# Side-chain swaps in a nanobody against a bacterial NADPH-dependent oxidoreductase

The target, NADPH-dependent oxidoreductase: MLKIAIIIGSTRPGRRGEAVAQWVHEIAQKRSDAIFEIVDIADFNLPLYDEPNPPMFAKYTKPHTLAWSEAINSYDGFVFVTPEYNHAISGALKNAIDFLFNEWKNKAAGIVSYGGGTGGARAAENLRLILGELHVADVRAQVTLSLFTDFENFSILKPAPRQEANANTLFDEVIAWSGALKPLR

The starting nanobody binder, numbered sequentially along the chain: QVQLVESGGGVVQPGRSLRLSCAASGSISNILNMGWYRQAPGKQRELVASIDSEDGSTNYADSVKGRFTISRDNSKNTMYLQMNSLKPEDTAVYYCYAEVRVPIGGGGSIIRTYWGQGTQVTVSS

Co-folded model of the target and the binder:
């Protein structure tokens, strides 16, 4: 059975990414066609990128890199949960992505973004460029959660009813494409 | 690794009560929360109730609020679901689950879900 990581792509105190990832996971737990696990980048305590060798060579030296590598390598696909910070993904997520290379390759990913009126769509497009370099197949379906329509008082996650259907479309595509890519690994 | 064993399922008449138990064993110190899902034939699983391991806060599906109560006995590492005023639509296989923080070397961790094998509850009219 395929294993999919729901990656919490922010680390600041008070981040909404915890609630968003929990909501994604609750929908995923209703399914029996893949295993979904939450992977919180905060739990890995990654400093700013500190490896002496390029990630492509997989010559990691730091315990935090080895732990992060082991976790990411164990998954067949990803669902990235990311805020939009300054029209991009969070710096913390970019840093976590930069630590690895081969562990991402030949896997599919879906994007769940959140932010202002566009629901983090600019961060999602930023992430698609990054995933292209890493040989990750970003699926077409996405979830965009607007602070104006999917949250109460800009803080309490209350997704519009159709967002669950959008999440399930995302899961269908991530599972299908991750399965298609698995033979390449 | 965590192992979960359910018990207490059975066949009952509408309006009666059942109490489900879920015993946890293994690496149980890192359990973050526990709860119950149920699955009727031909339907998706649905969350029934959950309980947070740290503060004991509970959550219930709207369909069971006021009728079901989740609780935990830490001395026995056992979670319970008291199901009162049972209805035919409560008929399902009930699965206990636990979300566990699994340490990885270098200080990292992931959150993993463990499942029981399920126990059948049948409410026949």
């Amino acid at each position: 059975m395929l294993k999919i990581a729901i990656i919490i792509g922010s680390t600041r105190p008070g981040r909404r990414g915890e609630a968003v990832a929990q909501w994604v996971h609750e929908i995923a737990q209703k399914r029996s066609d893949a295993i979904f696990e939450i992977v919180d980048i905060a739990d890995f305590n990654l400093p700013l990128y500190d490896e002496p060798n390029p990630p492509m060579f997989a010559k990691y030296t730091k315990p935090h890199t080895l732990a992060w590598s082991e976790a990411i390598n164990s998954y067949d696909g990803f669902v990235f949960v990311t805020p939009e910070y300054n029209h991009a993904i969070s710096g913390a997520l970019k840093n976590a992505i930069d630590f690895l290379f081969n562990e991402w390759k030949n896997k599919a990913a879906g994007i769940v973004s959140y932010g202002g009126g566009t629901g983090g769509a600019r961060a999602a497009e930023n992430l698609r460029l990054i995933l292209g370099e890493l040989h990750v197949a970003d699926v077409r379906a996405q979830v965009t959660l607007s602070l104006f329509t999917d949250f109460e008082n800009f803080s309490i996650l209350k997704p519009a009813p159709r967002q669950e259907a959008n999440a399930n479309t995302l899961f269908d595509e991530v599972i299908a494409w991750s399965g298609a890519l698995k033979p390449l690994r | 690794q965590v192992q979960l064993v359910e018990s207490g399922g059975g066949v009952v008449q509408p309006g009666r009560s059942l109490r489900l138990s879920c015993a946890a064993s293994g690496s149980i110190s890192n359990i973050l929360n526990m709860g119950w899902y149920r699955q009727a034939p031909g339907k998706q699983r649905e969350l029934v109730a959950s309980i947070d391991s740290e503060d004991g806060s509970t959550n219930y599906a709207d369909s069971v609020k006021g009728r079901f109560t989740i609780s935990r006995d830490n001395s026995k590492n056992t979670m319970y679901l008291q199901m009162n005023s049972l209805k035919p639509e409560d008929t399902a296989v009930y699965y206990c689950y636990a979300e566990v923080r699994v340490p990885i070397g270098g200080g990292g961790s992931i959150i993993r879900t463990y499942w029981g094998q399920g126990t059948q509850v049948t409410v026949s009219s």

All structures and binding changes here are computed predictions, not measurements.

## Mutant 1: R101->Y + I111->H

With the starting design as the reference, R101->Y + I111->H sharply lowers predicted affinity. In the binder's CDR3 loop, R101 forms a salt bridge with target D43, while I111 pairs backbone to backbone with target strand residue I38. The mutant cannot be placed reliably on the target. Tyrosine gives up the positive charge and histidine sets a polar ring beside an aliphatic residue, so either swap could be responsible.

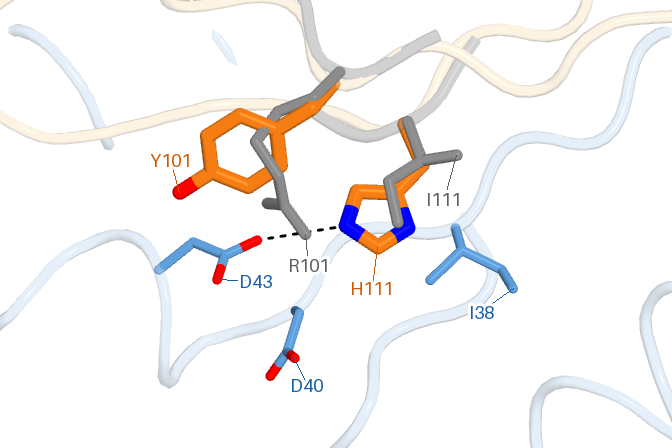
I111->H and R101->Y near target I38, D40 and D43, with old side chains in gray, new ones in orange and target residues in blue. The close-ups each come from a single predicted structure, whose polar contacts are dashed; some don't hold up in repeat predictions, and the text doesn't count them.

## Mutant 2: E99->K + P103->K

Under E99->K + P103->K, interaction with the target is predicted to be favoured. Binder E99 hydrogen-bonds to H25 on a target helix, whereas K99 lies against that histidine. Position 103 makes no lasting contact before or after, and binder S109 gains a hydrogen bond to target D43. Added positive charge may suit this acid-rich surface, but the two effects cannot be separated. Both lysines enter the reference.

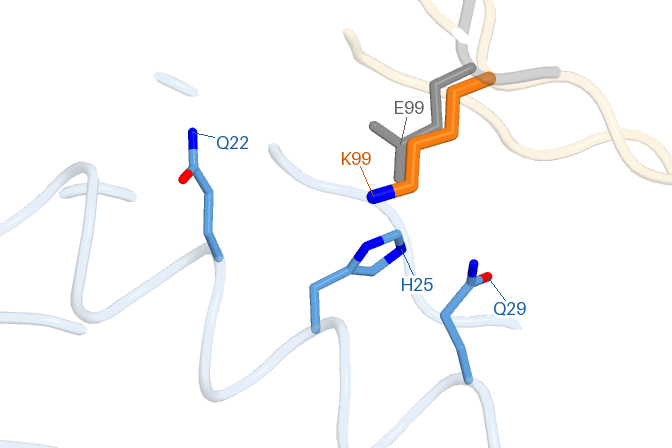
E99->K beside target Q22, H25 and Q29.

## Mutant 3: G106->P

G106->P registers as a probable no-op for predicted affinity. Binder G106 only grazes target P63, H64 and A67, while proline rests against P63 and A67. Elsewhere, binder I104 loses its packing on A67, I111 its packing on I38, and S109 its hydrogen bond to D43. The gains and losses plausibly cancel, and the swap is not kept.

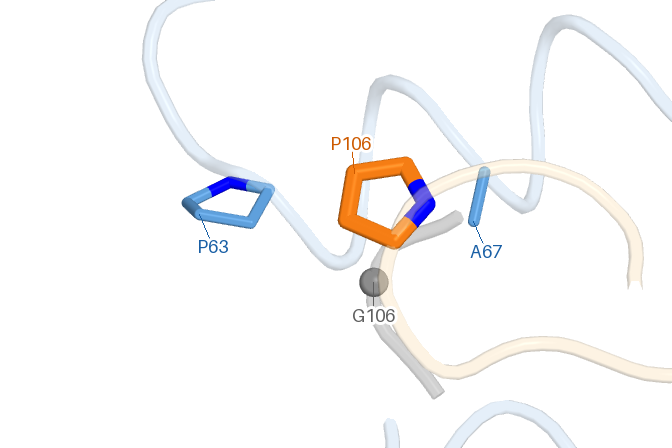
G106->P beside target P63 and A67.

## Mutant 4: G105->P + R112->Y

Predicted affinity for G105->P + R112->Y is severely compromised. Binder position 105 hardly reaches target A67 as either residue. Binder R112, although close to the like charge of target K3, forms a salt bridge with target E37. Tyrosine still lies against E37, and binder I110 joins it there, but the charge pairing is gone. That loss is a likely cause, though proline may also strain the loop.

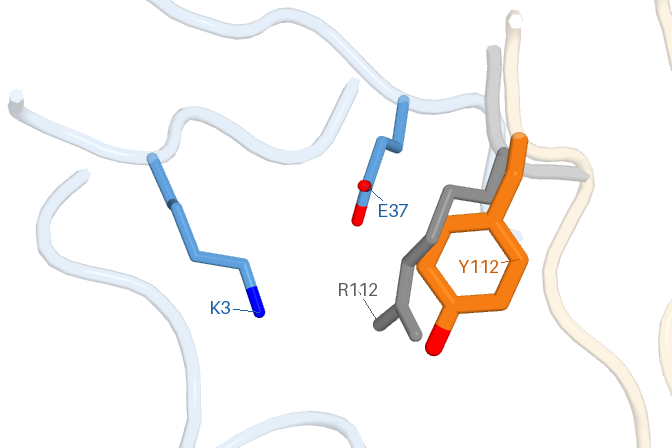
R112->Y beside target K3 and E37.

## Mutant 5: G108->R + I110->P

With G108->R + I110->P in the binder, modelled affinity falls steeply. Binder G108 skims target D43 and F44, and I110 sits loosely by target residues including V39, F44 and Y75. No dependable complex emerges for the mutant. Arginine may crowd a tight turn, or proline may distort the backbone just before the strand pairing at I111.

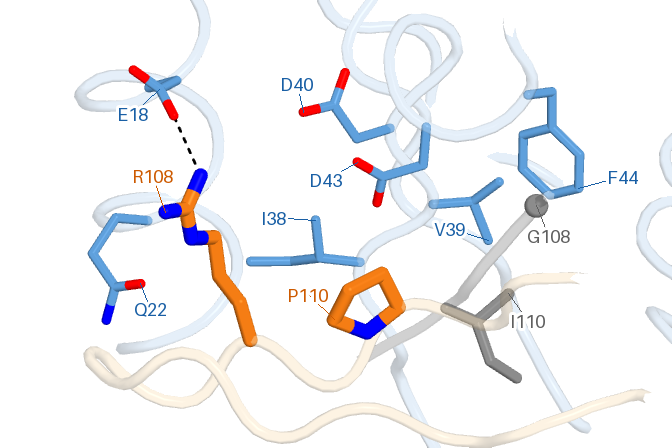
I110->P and G108->R near target I38, V39, D40, D43 and F44.

## Mutant 6: G106->P + I110->V

The G106->P + I110->V mutant's predicted affinity increases. Proline again meets target P63 and A67, and valine settles against target V39, which isoleucine only brushed. The binder's I104 contact with A67 and S109 bond to D43 are lost again, but I111 keeps its packing on I38.

Because G106->P alone was neutral, valine makes the difference, at least alongside proline. Its shorter branched side chain probably fits the strand better. Both swaps enter the reference.

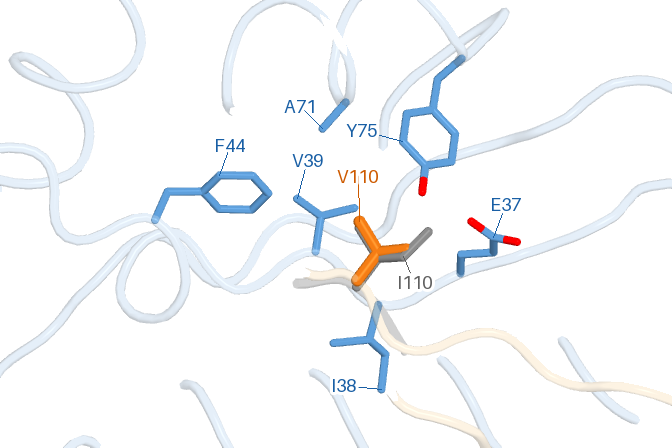
I110->V among target E37, I38, V39, F44, A71 and Y75.

## Mutant 7: G105->M + T113->L

Against the reference, G105->M + T113->L keeps predicted affinity near baseline. Like glycine, binder M105 scarcely touches target A67 and E70. Binder L113 gives up threonine's hydrogen bond to target Q29 but packs against Q29 and H25. Meanwhile, binder K99 loses its packing on H25, I104 shifts from A71 to A67, and S109 regains D43. The exchange appears roughly even, and neither swap is kept.

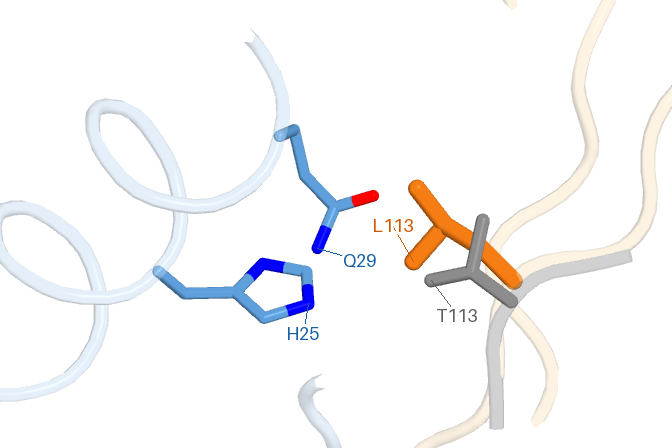
T113->L beside target H25 and Q29.

## Mutant 8: V110->Y + I111->V

Under V110->Y + I111->V, interaction with the target is predicted to be strongly disfavoured. In the reference, binder V110 and I111 lie against target V39 and I38, with I111 also bonding through its backbone. The mutant has no well-defined binding position. A large ring at 110 may not fit, and a shorter residue at 111 may cover I38 less well.

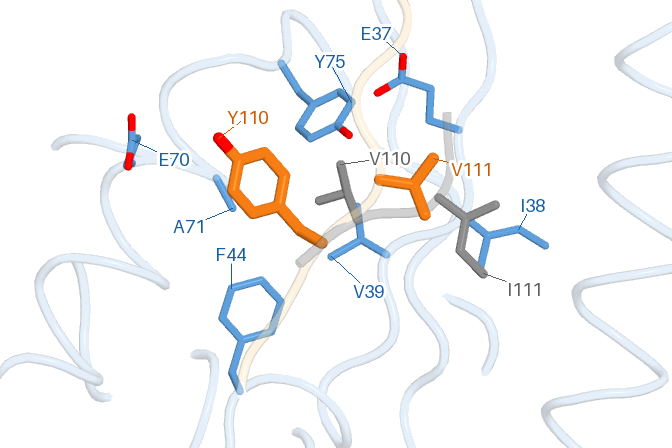
V110->Y and I111->V near target E37, I38, V39, F44 and Y75.

## Mutant 9: V110->M

V110->M signals a large loss of predicted affinity. Binder V110 nestles against target V39, but with methionine the model finds no convincing complex. This single swap suggests that hydrophobicity is not enough here. Valine and isoleucine branch close to the backbone and favour an extended strand, whereas methionine is longer and more flexible.

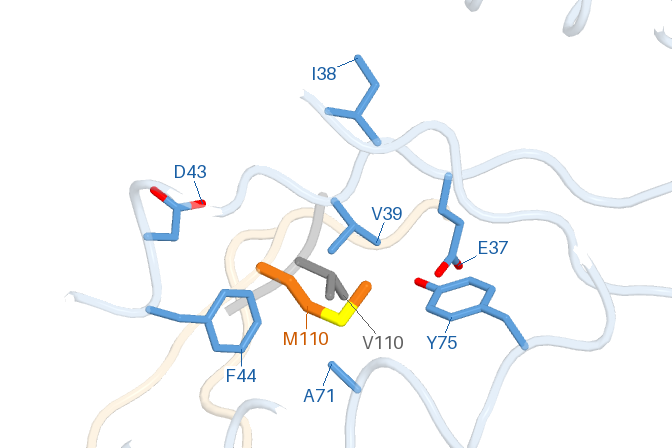
V110->M near target E37, I38, V39, F44, A71 and Y75.

## Mutant 10: I111->T

For I111->T, predicted affinity is heavily compromised. Binder T111 preserves the backbone hydrogen bond to target I38 but no longer packs against it. Threonine is branched like isoleucine, yet smaller and polar, so the strand pairing seems to need a nonpolar side chain too. Lost packing may not be the whole explanation, since mutant 3 lost it with little net change.

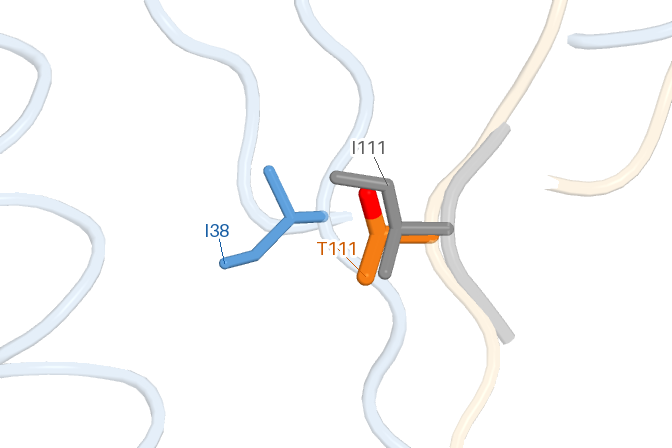
I111->T beside target I38.

## Mutant 11: K99->S + I104->N

When the binder carries K99->S + I104->N, its computed affinity drops sharply. Binder K99 both packs against and hydrogen-bonds to target H25 in this reference, while I104 leans on target E70 and A71. The mutant's placement is uncertain. Serine may be too short to reach H25, and asparagine brings a polar amide to a largely nonpolar patch. Their shares of the loss are unknown.

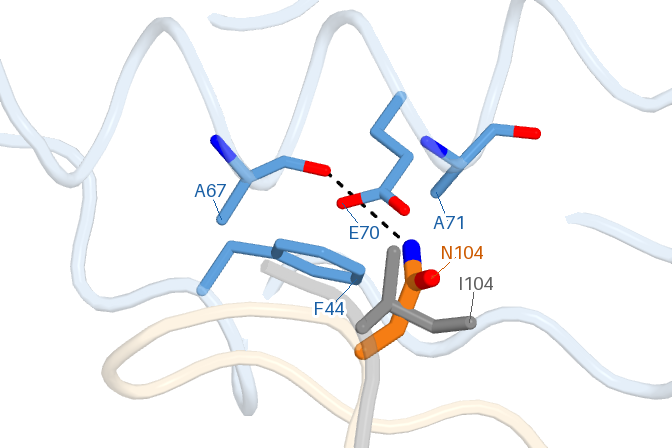
I104->N near target F44, A67, E70 and A71.

## Mutant 12: T113->Q

The T113->Q mutant's predicted affinity decreases. Binder T113 packs against and hydrogen-bonds to target Q29. The longer glutamine instead lies against target H25 and bonds to it and to the backbone of target F36. These new bonds apparently do not repay leaving Q29, which leucine still touched in the neutral mutant 7.

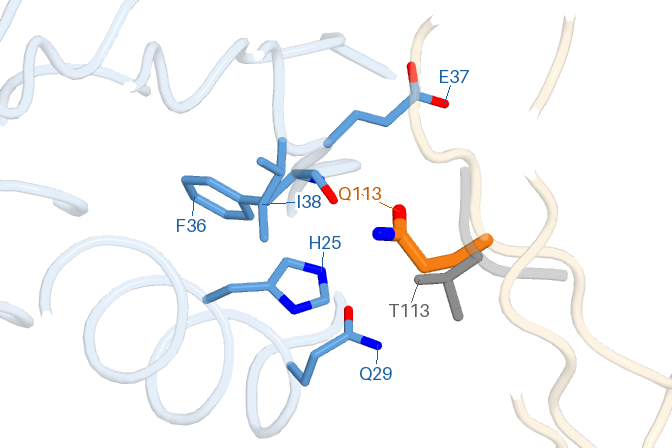
T113->Q among target H25, Q29, F36, E37 and I38.

## Mutant 13: I104->L

Relative to the reference, I104->L raises predicted affinity. Binder I104 contacts target E70 and A71, whereas leucine keeps A71 and reaches target F44. Binder S109 recovers its hydrogen bond to D43, while P106 slips off P63. Leucine branches farther from the backbone, which probably lets it trade an acidic neighbour for a better-matched aromatic one. L104 enters the reference.

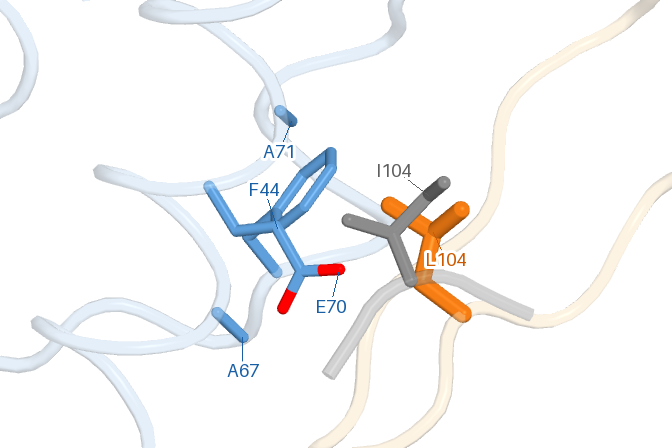
I104->L among target F44, A67, E70 and A71.

## Mutant 14: R101->H + S109->G

Under R101->H + S109->G, binding is expected to be strongly disfavoured. Both binder positions engage target D43. The mostly neutral histidine reduces arginine's salt bridge to a hydrogen bond, and glycine removes serine's hydrogen bond. Binder P106 also loses its packing on A67. A weaker hold on D43 is the likely cause, though neither swap is tested alone.

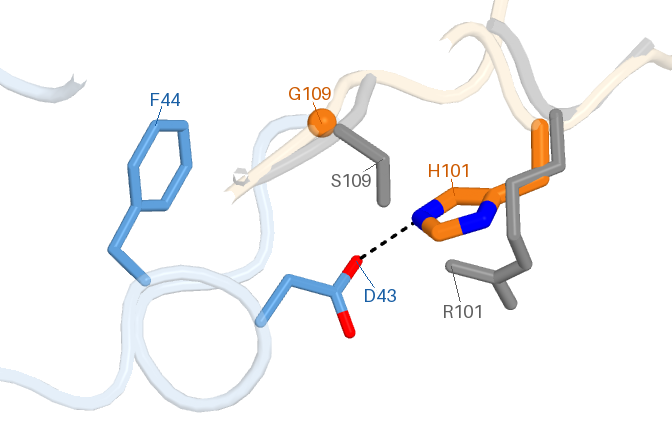
S109->G and R101->H beside target D43 and F44.

## Mutant 15: S109->Q + R112->G

S109->Q + R112->G points to a major loss of predicted affinity. Binder S109 hydrogen-bonds to target D43, and R112 forms its salt bridge with target E37. The mutant does not dock with any certainty. Glutamine may be too long for serine's place, while glycine removes the charge and loosens the backbone. As in mutant 4, the loss accompanies removal of R112 without isolating it.

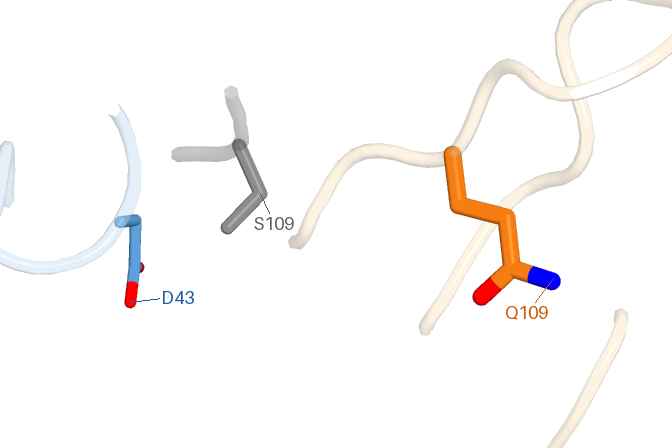
S109->Q near target D43, with the mutant laid onto the earlier design's pose.

## Mutant 16: L32->I + T58->I

Predicted affinity for L32->I + T58->I is essentially unaltered. Binder position 32 in CDR1 and position 58 in CDR2 make no persistent target contact before or after. Extra hydrophobic surface presumably offers little where it meets no partner, and neither swap is kept.

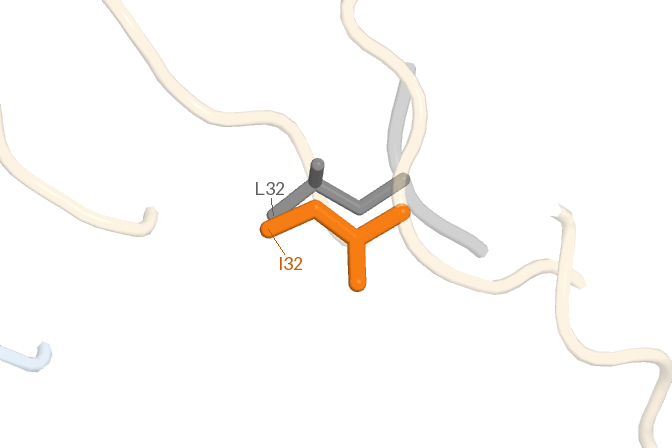
L32->I, with no target residue close enough to be drawn.

## Mutant 17: P106->V + V110->D

Once P106->V + V110->D modifies the binder, modelled affinity falls a long way. In this reference, binder P106 rests on target A67 and E70, and V110 only lightly touches target E37, I38, V39 and Y75. No trustworthy complex is obtained for the mutant. Aspartate would put a negative charge among nonpolar residues and near E37, while losing proline may relax the loop. Either could contribute.

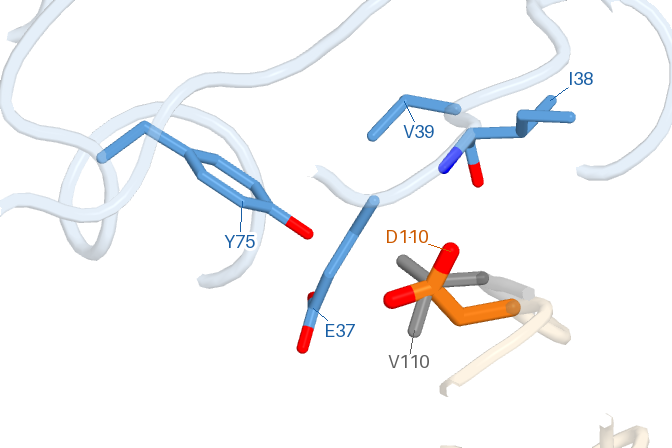
V110->D near target E37, I38, V39 and Y75, with the mutant laid onto the earlier design's pose.

## The final design

The best design overall is mutant 13: QVQLVESGGGVVQPGRSLRLSCAASGSISNILNMGWYRQAPGKQRELVASIDSEDGSTNYADSVKGRFTISRDNSKNTMYLQMNSLKPEDTAVYYCYAKVRVKLGPGGSVIRTYWGQGTQVTVSS

It carries E99->K + P103->K + I104->L + G106->P + I110->V, all in CDR3. Its interface is modelled with confidence, and its predicted affinity is far above that of the starting design.

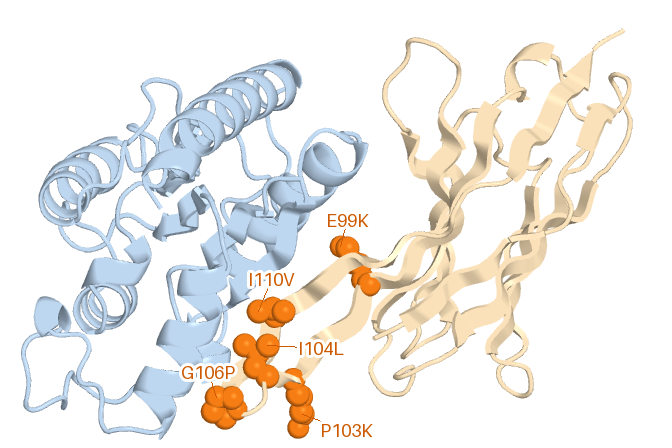
The whole final complex, with the target in pale blue, the binder in pale orange and side chains that differ from the start as orange spheres.

## What this target wants from a binder

The predictions favour a CDR3 that pairs with the target's strand at I38 and holds an acidic residue on either side. Binder I111 supplies the backbone bond and nonpolar packing. R112 pairs with target E37, and R101 with target D43, supported by the small polar S109. Position 110 does best with compact, branched valine, even though its direct contacts are light.

On the target's helices, the predictions favour leucine at binder 104 against F44 and A71, and proline at 106, in combination with V110, against A67 and E70. Binder K99, introduced together with K103, meets target H25, and T113 meets target Q29. The binder's framework residues Y37, Q44 and R45 add contacts along target Q29 to S32, though no swap tests them.

The clearest things to avoid, on these predictions, are methionine at binder 110, threonine at 111 and glutamine at 113. Paired swaps also argue against removing either arginine, making 104 polar, or putting proline, an aromatic ring or an acid at 110.